User: The target is a MADF domain-containing protein from Liparis tanakae, possibly just one domain of it, and the binder is an antibody Fv.

Target sequence: MNAIEELLSEEVRRYEHLYNPSMAGYKDAQMASNSWREISSNVVLAVDLCLKMWRKLRDKYVREKKAILLPFVIAFLVGRTCI

Starting heavy and light chains: VH: QVQLVQSGAEVKKPGSSVKVSCKASGYTFTGYSIHWVRQAPGQGLEWIGYIITLDGDPEYNQKFKDKATITADESTNTAYMELSSLRSEDTAVYYCARSDDALDYWGQGTLVTVSS VL: DIQMTQSPSTLSASVGDRVTITCSASSSVYYLHWYQQKPGKAPKLLIYTVSNLYSGVPARFSGSGSGTEFTLTISSLQPDDFATYYCHQSDDDPETFGQGTKVEVK

What site does the antibody cover?

Model: A mostly helical surface. Every structure and outcome here is a computed prediction, with no experimental confirmation. Numbering runs sequentially along each chain, without an antibody scheme.

Target Asp48 is central, accepting hydrogen bonds from heavy Ser33, His35 and Ser99, while heavy Gly31 and Asp100 bond to the target backbone at Ala46 through Asp48. Heavy CDR-H2 covers target Leu49, Lys52, Met53 and Lys56. Light CDR-L3 meets target Lys52 and Arg55, and light CDR-L1 reaches target Leu51 and the helix around Ala29.

User: Call the best design so far the parent sequence. Is it correct that heavy S33F with heavy D101F outperforms it?

Model: Incorrect; the pair is predicted to underperform by a wide margin, so the parent sequence stays. Heavy Ser33 hydrogen-bonds to target Asp48, and heavy Asp101 rests against target Val47. The variant cannot be placed reliably, so its contacts are unknown. A phenyl ring may crowd the polar groups around target Asp48, but either replacement could be responsible.

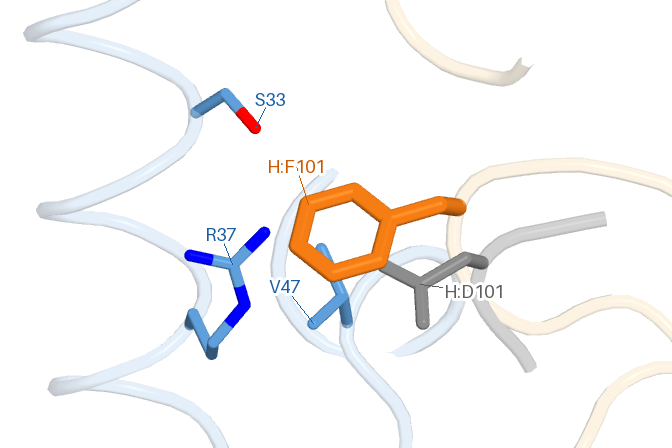
Heavy D101F is shown near target Ser33, Arg37 and Val47, with the old side chain gray, the new one orange and the target residues blue. Each close-up shows one of several predicted models, with close polar atoms joined by dashes; the text follows the consensus of the predictions, so the two can differ.

User: Should heavy G31S be considered a downgrade?

Model: No, it is predicted to be essentially a lateral move, and it is not kept. Both residues make the same backbone hydrogen bond with target Ala46. Serine adds a bond to the backbone of target Val44, which may only repay the cost of taking its hydroxyl out of water.

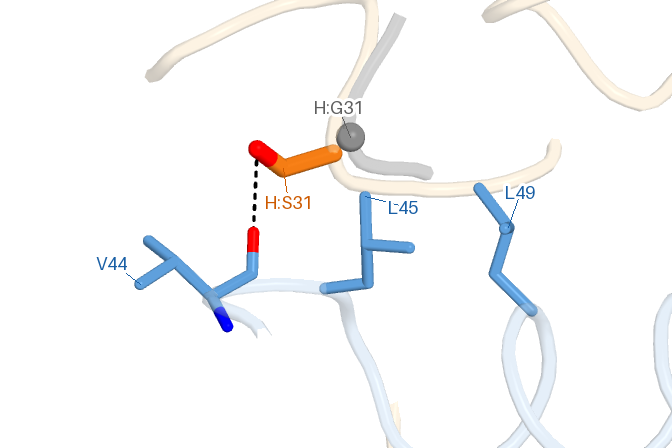
Heavy G31S is shown with target Val44, Leu45 and Leu49.

User: Tell me if heavy S99T compromises binding.

Model: Yes, predicted binding is compromised, and the parent sequence stands. Heavy Ser99, in CDR-H3, both touches target Asp48 and hydrogen-bonds to it. Threonine keeps the contact without the bond. Since it still has a hydroxyl, the underlying trouble may be its extra methyl group, a branch that fits poorly in a tight space.

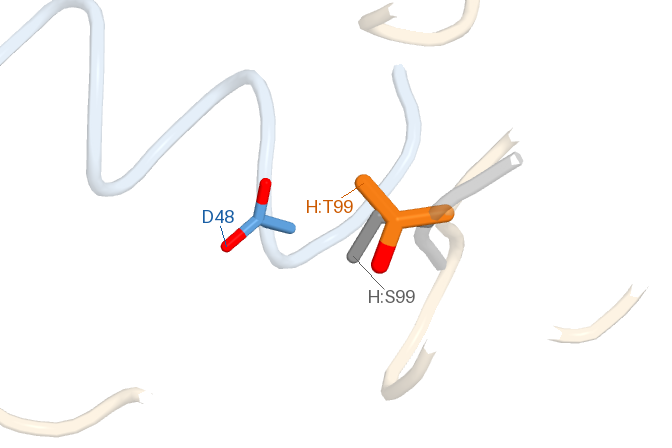
Heavy S99T is shown beside target Asp48.

User: Choose one label for heavy D57T with heavy S99F: beneficial, detrimental or neutral.

Model: Detrimental, severely so in the prediction, and neither is kept. The replacements remove the carboxylate of heavy Asp57, which forms a salt bridge with target Lys56, and put a large ring where heavy Ser99 meets target Asp48. No dependable binding arrangement emerges. Lost charge pairing and crowding are both plausible, and this round cannot separate them.

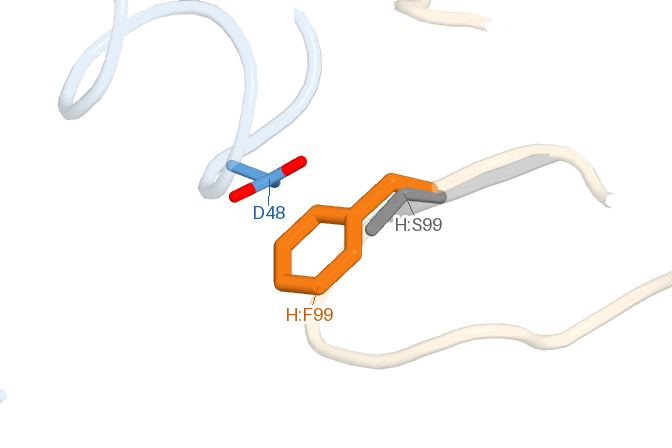
Heavy S99F is shown near target Asp48, with the variant laid onto the parent sequence's pose.

User: Is it correct to say that light Y30M outperforms the parent sequence?

Model: Correct; it is predicted to bind better and becomes the parent sequence. Light Tyr30 lies against target Ala29 and Ser33 and hydrogen-bonds to target Gln30. Methionine instead contacts target Lys27, Ala29 and Ala32.

Nearby, light Tyr31 gains contact with target Ala32 and a hydrogen bond to target Trp36, and light Thr49 reaches target Ala29, although heavy Asp100 loses its packing against target Ala46. A flexible, nonpolar side chain probably suits this alanine patch and lets its neighbors settle closer.

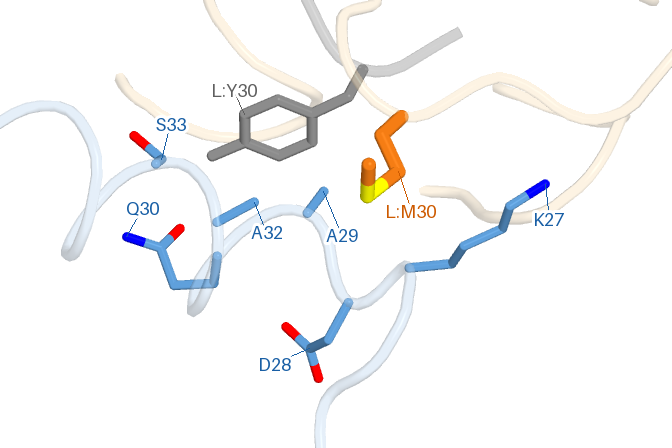
Light Y30M is shown with target Lys27, Ala29, Gln30, Ala32 and Ser33.

User: Would heavy S99K with light Y31H count as a downgrade?

Model: Yes, a large predicted downgrade, so both are dropped. Heavy Lys99 trades serine's hydrogen bond for a salt bridge with target Asp48, but brings its positive charge close to target Lys52. Light His31 only grazes target Leu51, whereas tyrosine packs against target Ala32 and Leu51 and bonds to target Trp36.

Heavy Tyr50 and Ile52 also lose some packing, while heavy Asp55 gains a salt bridge with target Lys56. The new charge pairs apparently cannot offset the repulsion and poorer fit, though each replacement's share is unknown.

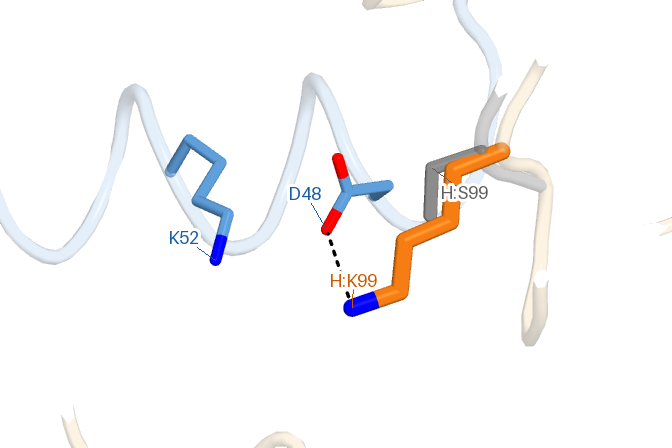
Heavy S99K is shown with target Asp48 and Lys52.

User: Tell me if light Y31N with light D91N compromises binding.

Model: Yes, binding is expected to weaken, and the parent sequence is unchanged. Light position 91 bonds to target Arg55 through its backbone, which asparagine preserves. Light Asn31, however, loses tyrosine's contacts with target Ala32 and Trp36 and merely brushes target Leu51 and Arg55. Light Thr49 also leaves target Ala29. That points toward the missing tyrosine, although removing a negative charge near target Arg55 could contribute.

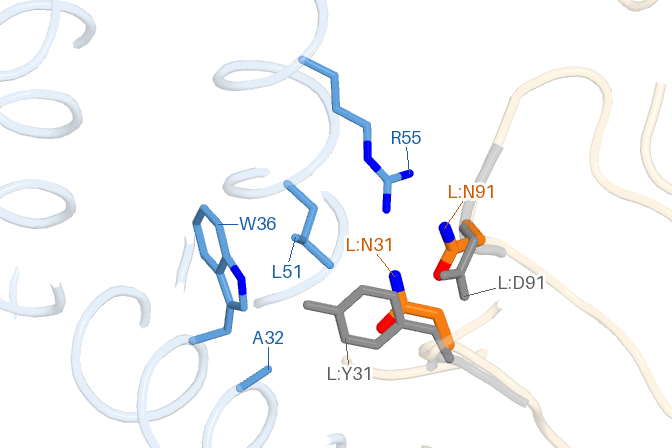
Light Y31N and light D91N are shown with target Ala32, Trp36, Leu51 and Arg55.

User: Which label fits light S90E with light E95W: beneficial, detrimental or neutral?

Model: Strongly detrimental, as modelled, and neither carries forward. Light Glu90 keeps serine's backbone bond to target Arg55 but places a negative charge near target Asp48. Light Trp95 removes a similar repulsion, yet exchanges glutamate's salt bridge with target Lys52 for simple packing. The pair seems to relocate a repulsion while giving up an attraction, and a new contact between light Val50 and target Ala29 does not rescue it.

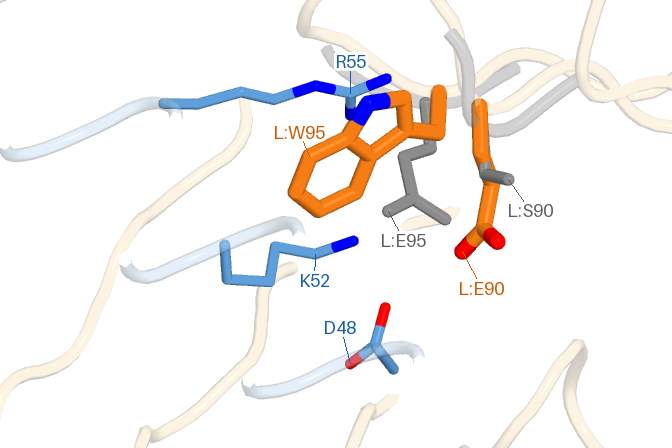
Light S90E and light E95W are shown with target Asp48, Lys52 and Arg55.

User: Is it correct that heavy S99A with heavy D101S outperforms the parent sequence?

Model: Correct; predicted binding improves, and both join the parent sequence. Heavy Ala99 still sits against target Asp48, without serine's hydrogen bond. Heavy Asp101, which by now has a salt bridge with target Arg37 as well as contact with target Val47, becomes a serine that scarcely reaches that valine.

These losses do not explain the gain, and neither replacement is isolated. Smaller side chains may ease the fit of the loop or cost less to strip of water.

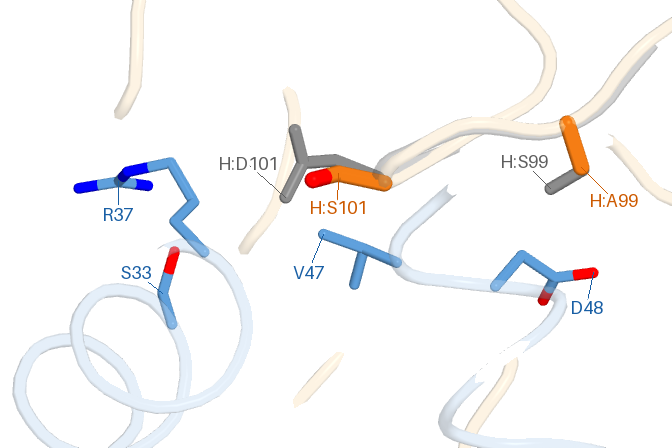
Heavy S99A and heavy D101S are shown with target Ser33, Arg37, Val47 and Asp48.

User: Should light Y48W be considered a downgrade?

Model: No, the prediction is about level, and tyrosine stays. This framework residue only skims target Ser33 and Arg37, whereas tryptophan lies against that arginine. Light Asp93 gains a salt bridge with target Lys52, but light Tyr31 loses packing against target Trp36, so the changes may cancel.

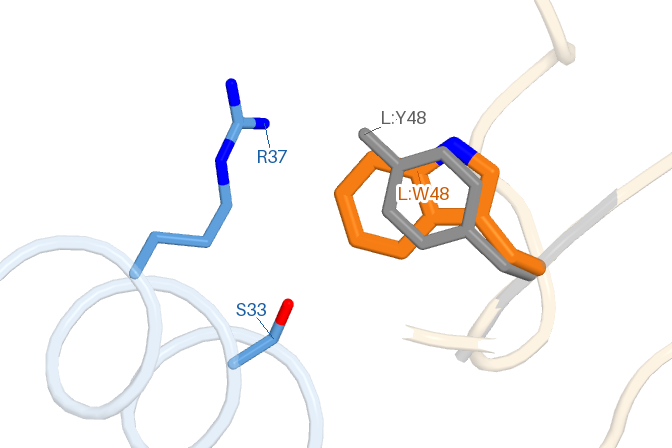
Light Y48W is shown with target Ser33 and Arg37.

User: Tell me if heavy S33T compromises binding.

Model: It doesn't; it strengthens predicted binding and enters the parent sequence. In CDR-H1, threonine preserves serine's hydrogen bond to target Asp48 and adds packing against target Asp48 and Leu49, although heavy Ile52 loses contact with target Met53. The extra methyl probably fills available space. The same exchange is unfavorable at heavy position 99, suggesting that the room around this aspartate is uneven.

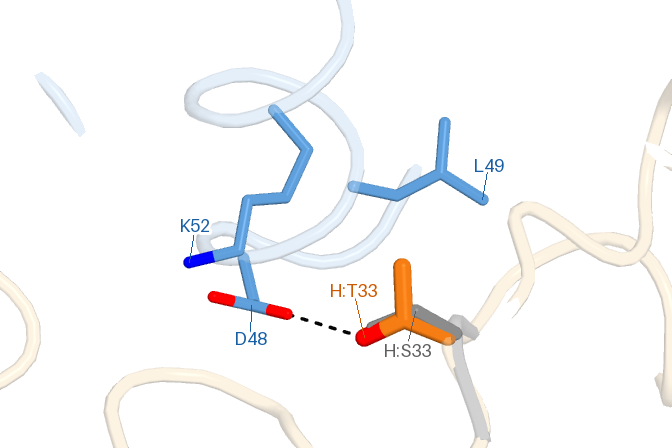
Heavy S33T is shown with target Asp48, Leu49 and Lys52.

User: Choose one label for light L32V: beneficial, detrimental or neutral.

Model: Neutral in the prediction, so leucine stays. Neither side chain makes a lasting target contact from this CDR-L1 position, and the smaller one presumably leaves the loop's shape much the same.

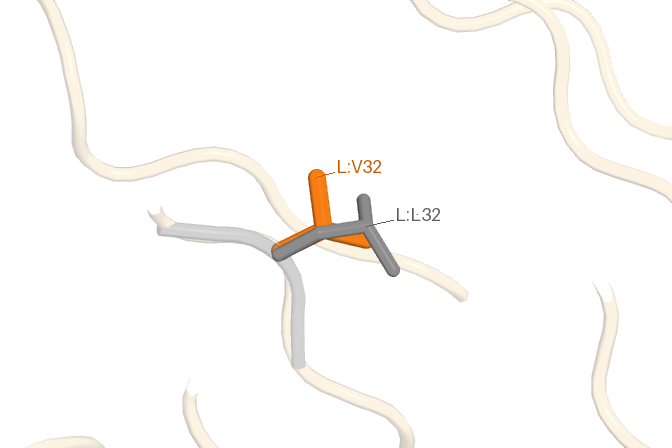
Light L32V is shown with no target residue close enough to draw.

User: Is it correct that heavy G31S, made on the current parent sequence, outperforms it?

Model: Incorrect; predicted performance is on par, and glycine remains. The backbone bond with target Ala46 persists, this time without an added bond to target Val44. Both rounds suggest that this position works mainly through its backbone.

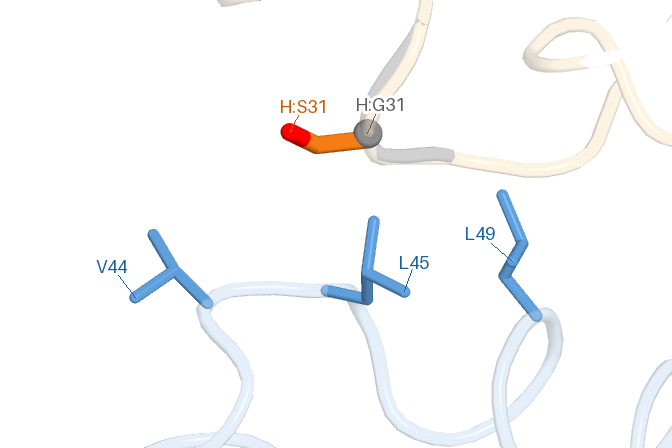
Heavy G31S is shown near target Val44, Leu45 and Leu49.

User: Would heavy Y32M be a downgrade?

Model: Yes, a predicted downgrade, and it is set aside. Both side chains contact target Ala46 from CDR-H1, so the differences appear nearby. Heavy Thr33 loses packing against target Asp48, and heavy Asp100 exchanges its hydrogen bond to the backbone of target Val47 for one between the two backbones. The aromatic ring may help hold these neighbors in position better than flexible methionine can.

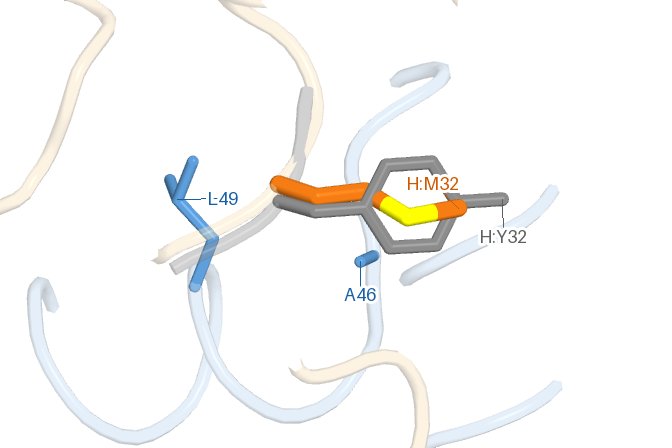
Heavy Y32M is shown with target Ala46 and Leu49.

User: Does heavy D55N compromise binding?

Model: No, predicted binding is intact but no better, so the parent sequence stays. Heavy Asp55, in CDR-H2, has no consistent target contact, and asparagine just brushes target Met53. Heavy Ile52 regains that methionine while heavy Glu59 loses packing against target Lys56, apparently an even trade.

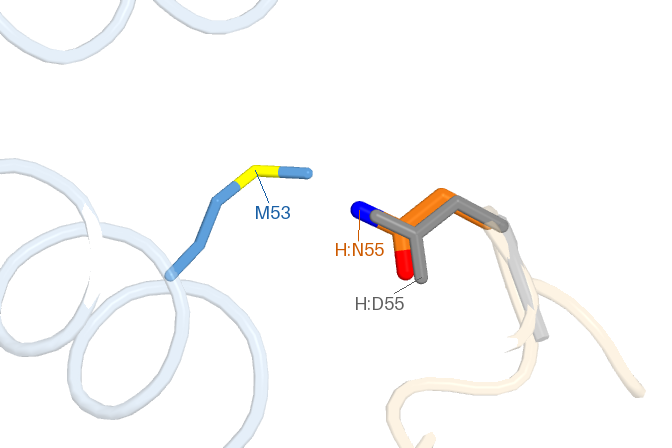
Heavy D55N is shown beside target Met53.

User: Which design is best overall?

Model: The one carrying light Y30M with heavy S33T, S99A and D101S. It is predicted to bind far better than the starting design, and its interface is modelled with confidence.

Its sequence: VH: QVQLVQSGAEVKKPGSSVKVSCKASGYTFTGYTIHWVRQAPGQGLEWIGYIITLDGDPEYNQKFKDKATITADESTNTAYMELSSLRSEDTAVYYCARADSALDYWGQGTLVTVSS VL: DIQMTQSPSTLSASVGDRVTITCSASSSVMYLHWYQQKPGKAPKLLIYTVSNLYSGVPARFSGSGSGTEFTLTISSLQPDDFATYYCHQSDDDPETFGQGTKVEVK

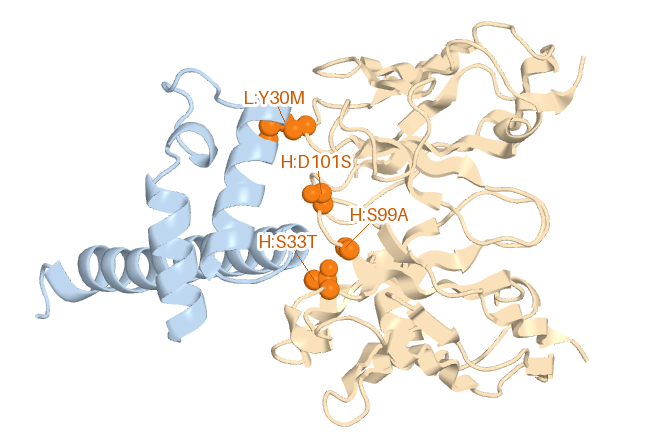
The whole final complex is shown with the target pale blue, the binder pale orange and the side chains that differ from the start as orange spheres.

User: What does this target want from a binder?

Model: The predictions favor a close, uncrowded fit around target Asp48. That means hydrogen bonds from heavy Thr33 and His35, and a small residue at heavy position 99, where alanine does well together with heavy Ser101. Heavy Gly31 and Asp100 hold the adjoining target backbone, with tyrosine preferred over methionine at heavy position 32.

On the light chain, they favor flexible, nonpolar Met30 against target Ala29 and Ala32, and aromatic Tyr31 spanning target Ala32, Trp36 and Leu51. Light Thr49, Ser51 and Asn52 bond to target Gln30, and the backbone of light Ser90 and Asp91 holds target Arg55.

The favored design also gives the site's central lysines acidic partners: light Glu95 for target Lys52, and heavy Asp57 and Glu59 for target Lys56, with heavy Tyr50 and Ile52 packed alongside.

The predictions disfavor branching at heavy position 99. With less certainty, because the replacements come in pairs, they also argue against bulky residues at heavy positions 33 and 99, shrinking light Tyr31, adding negative charge beside target Asp48, and removing the salt bridges to those lysines.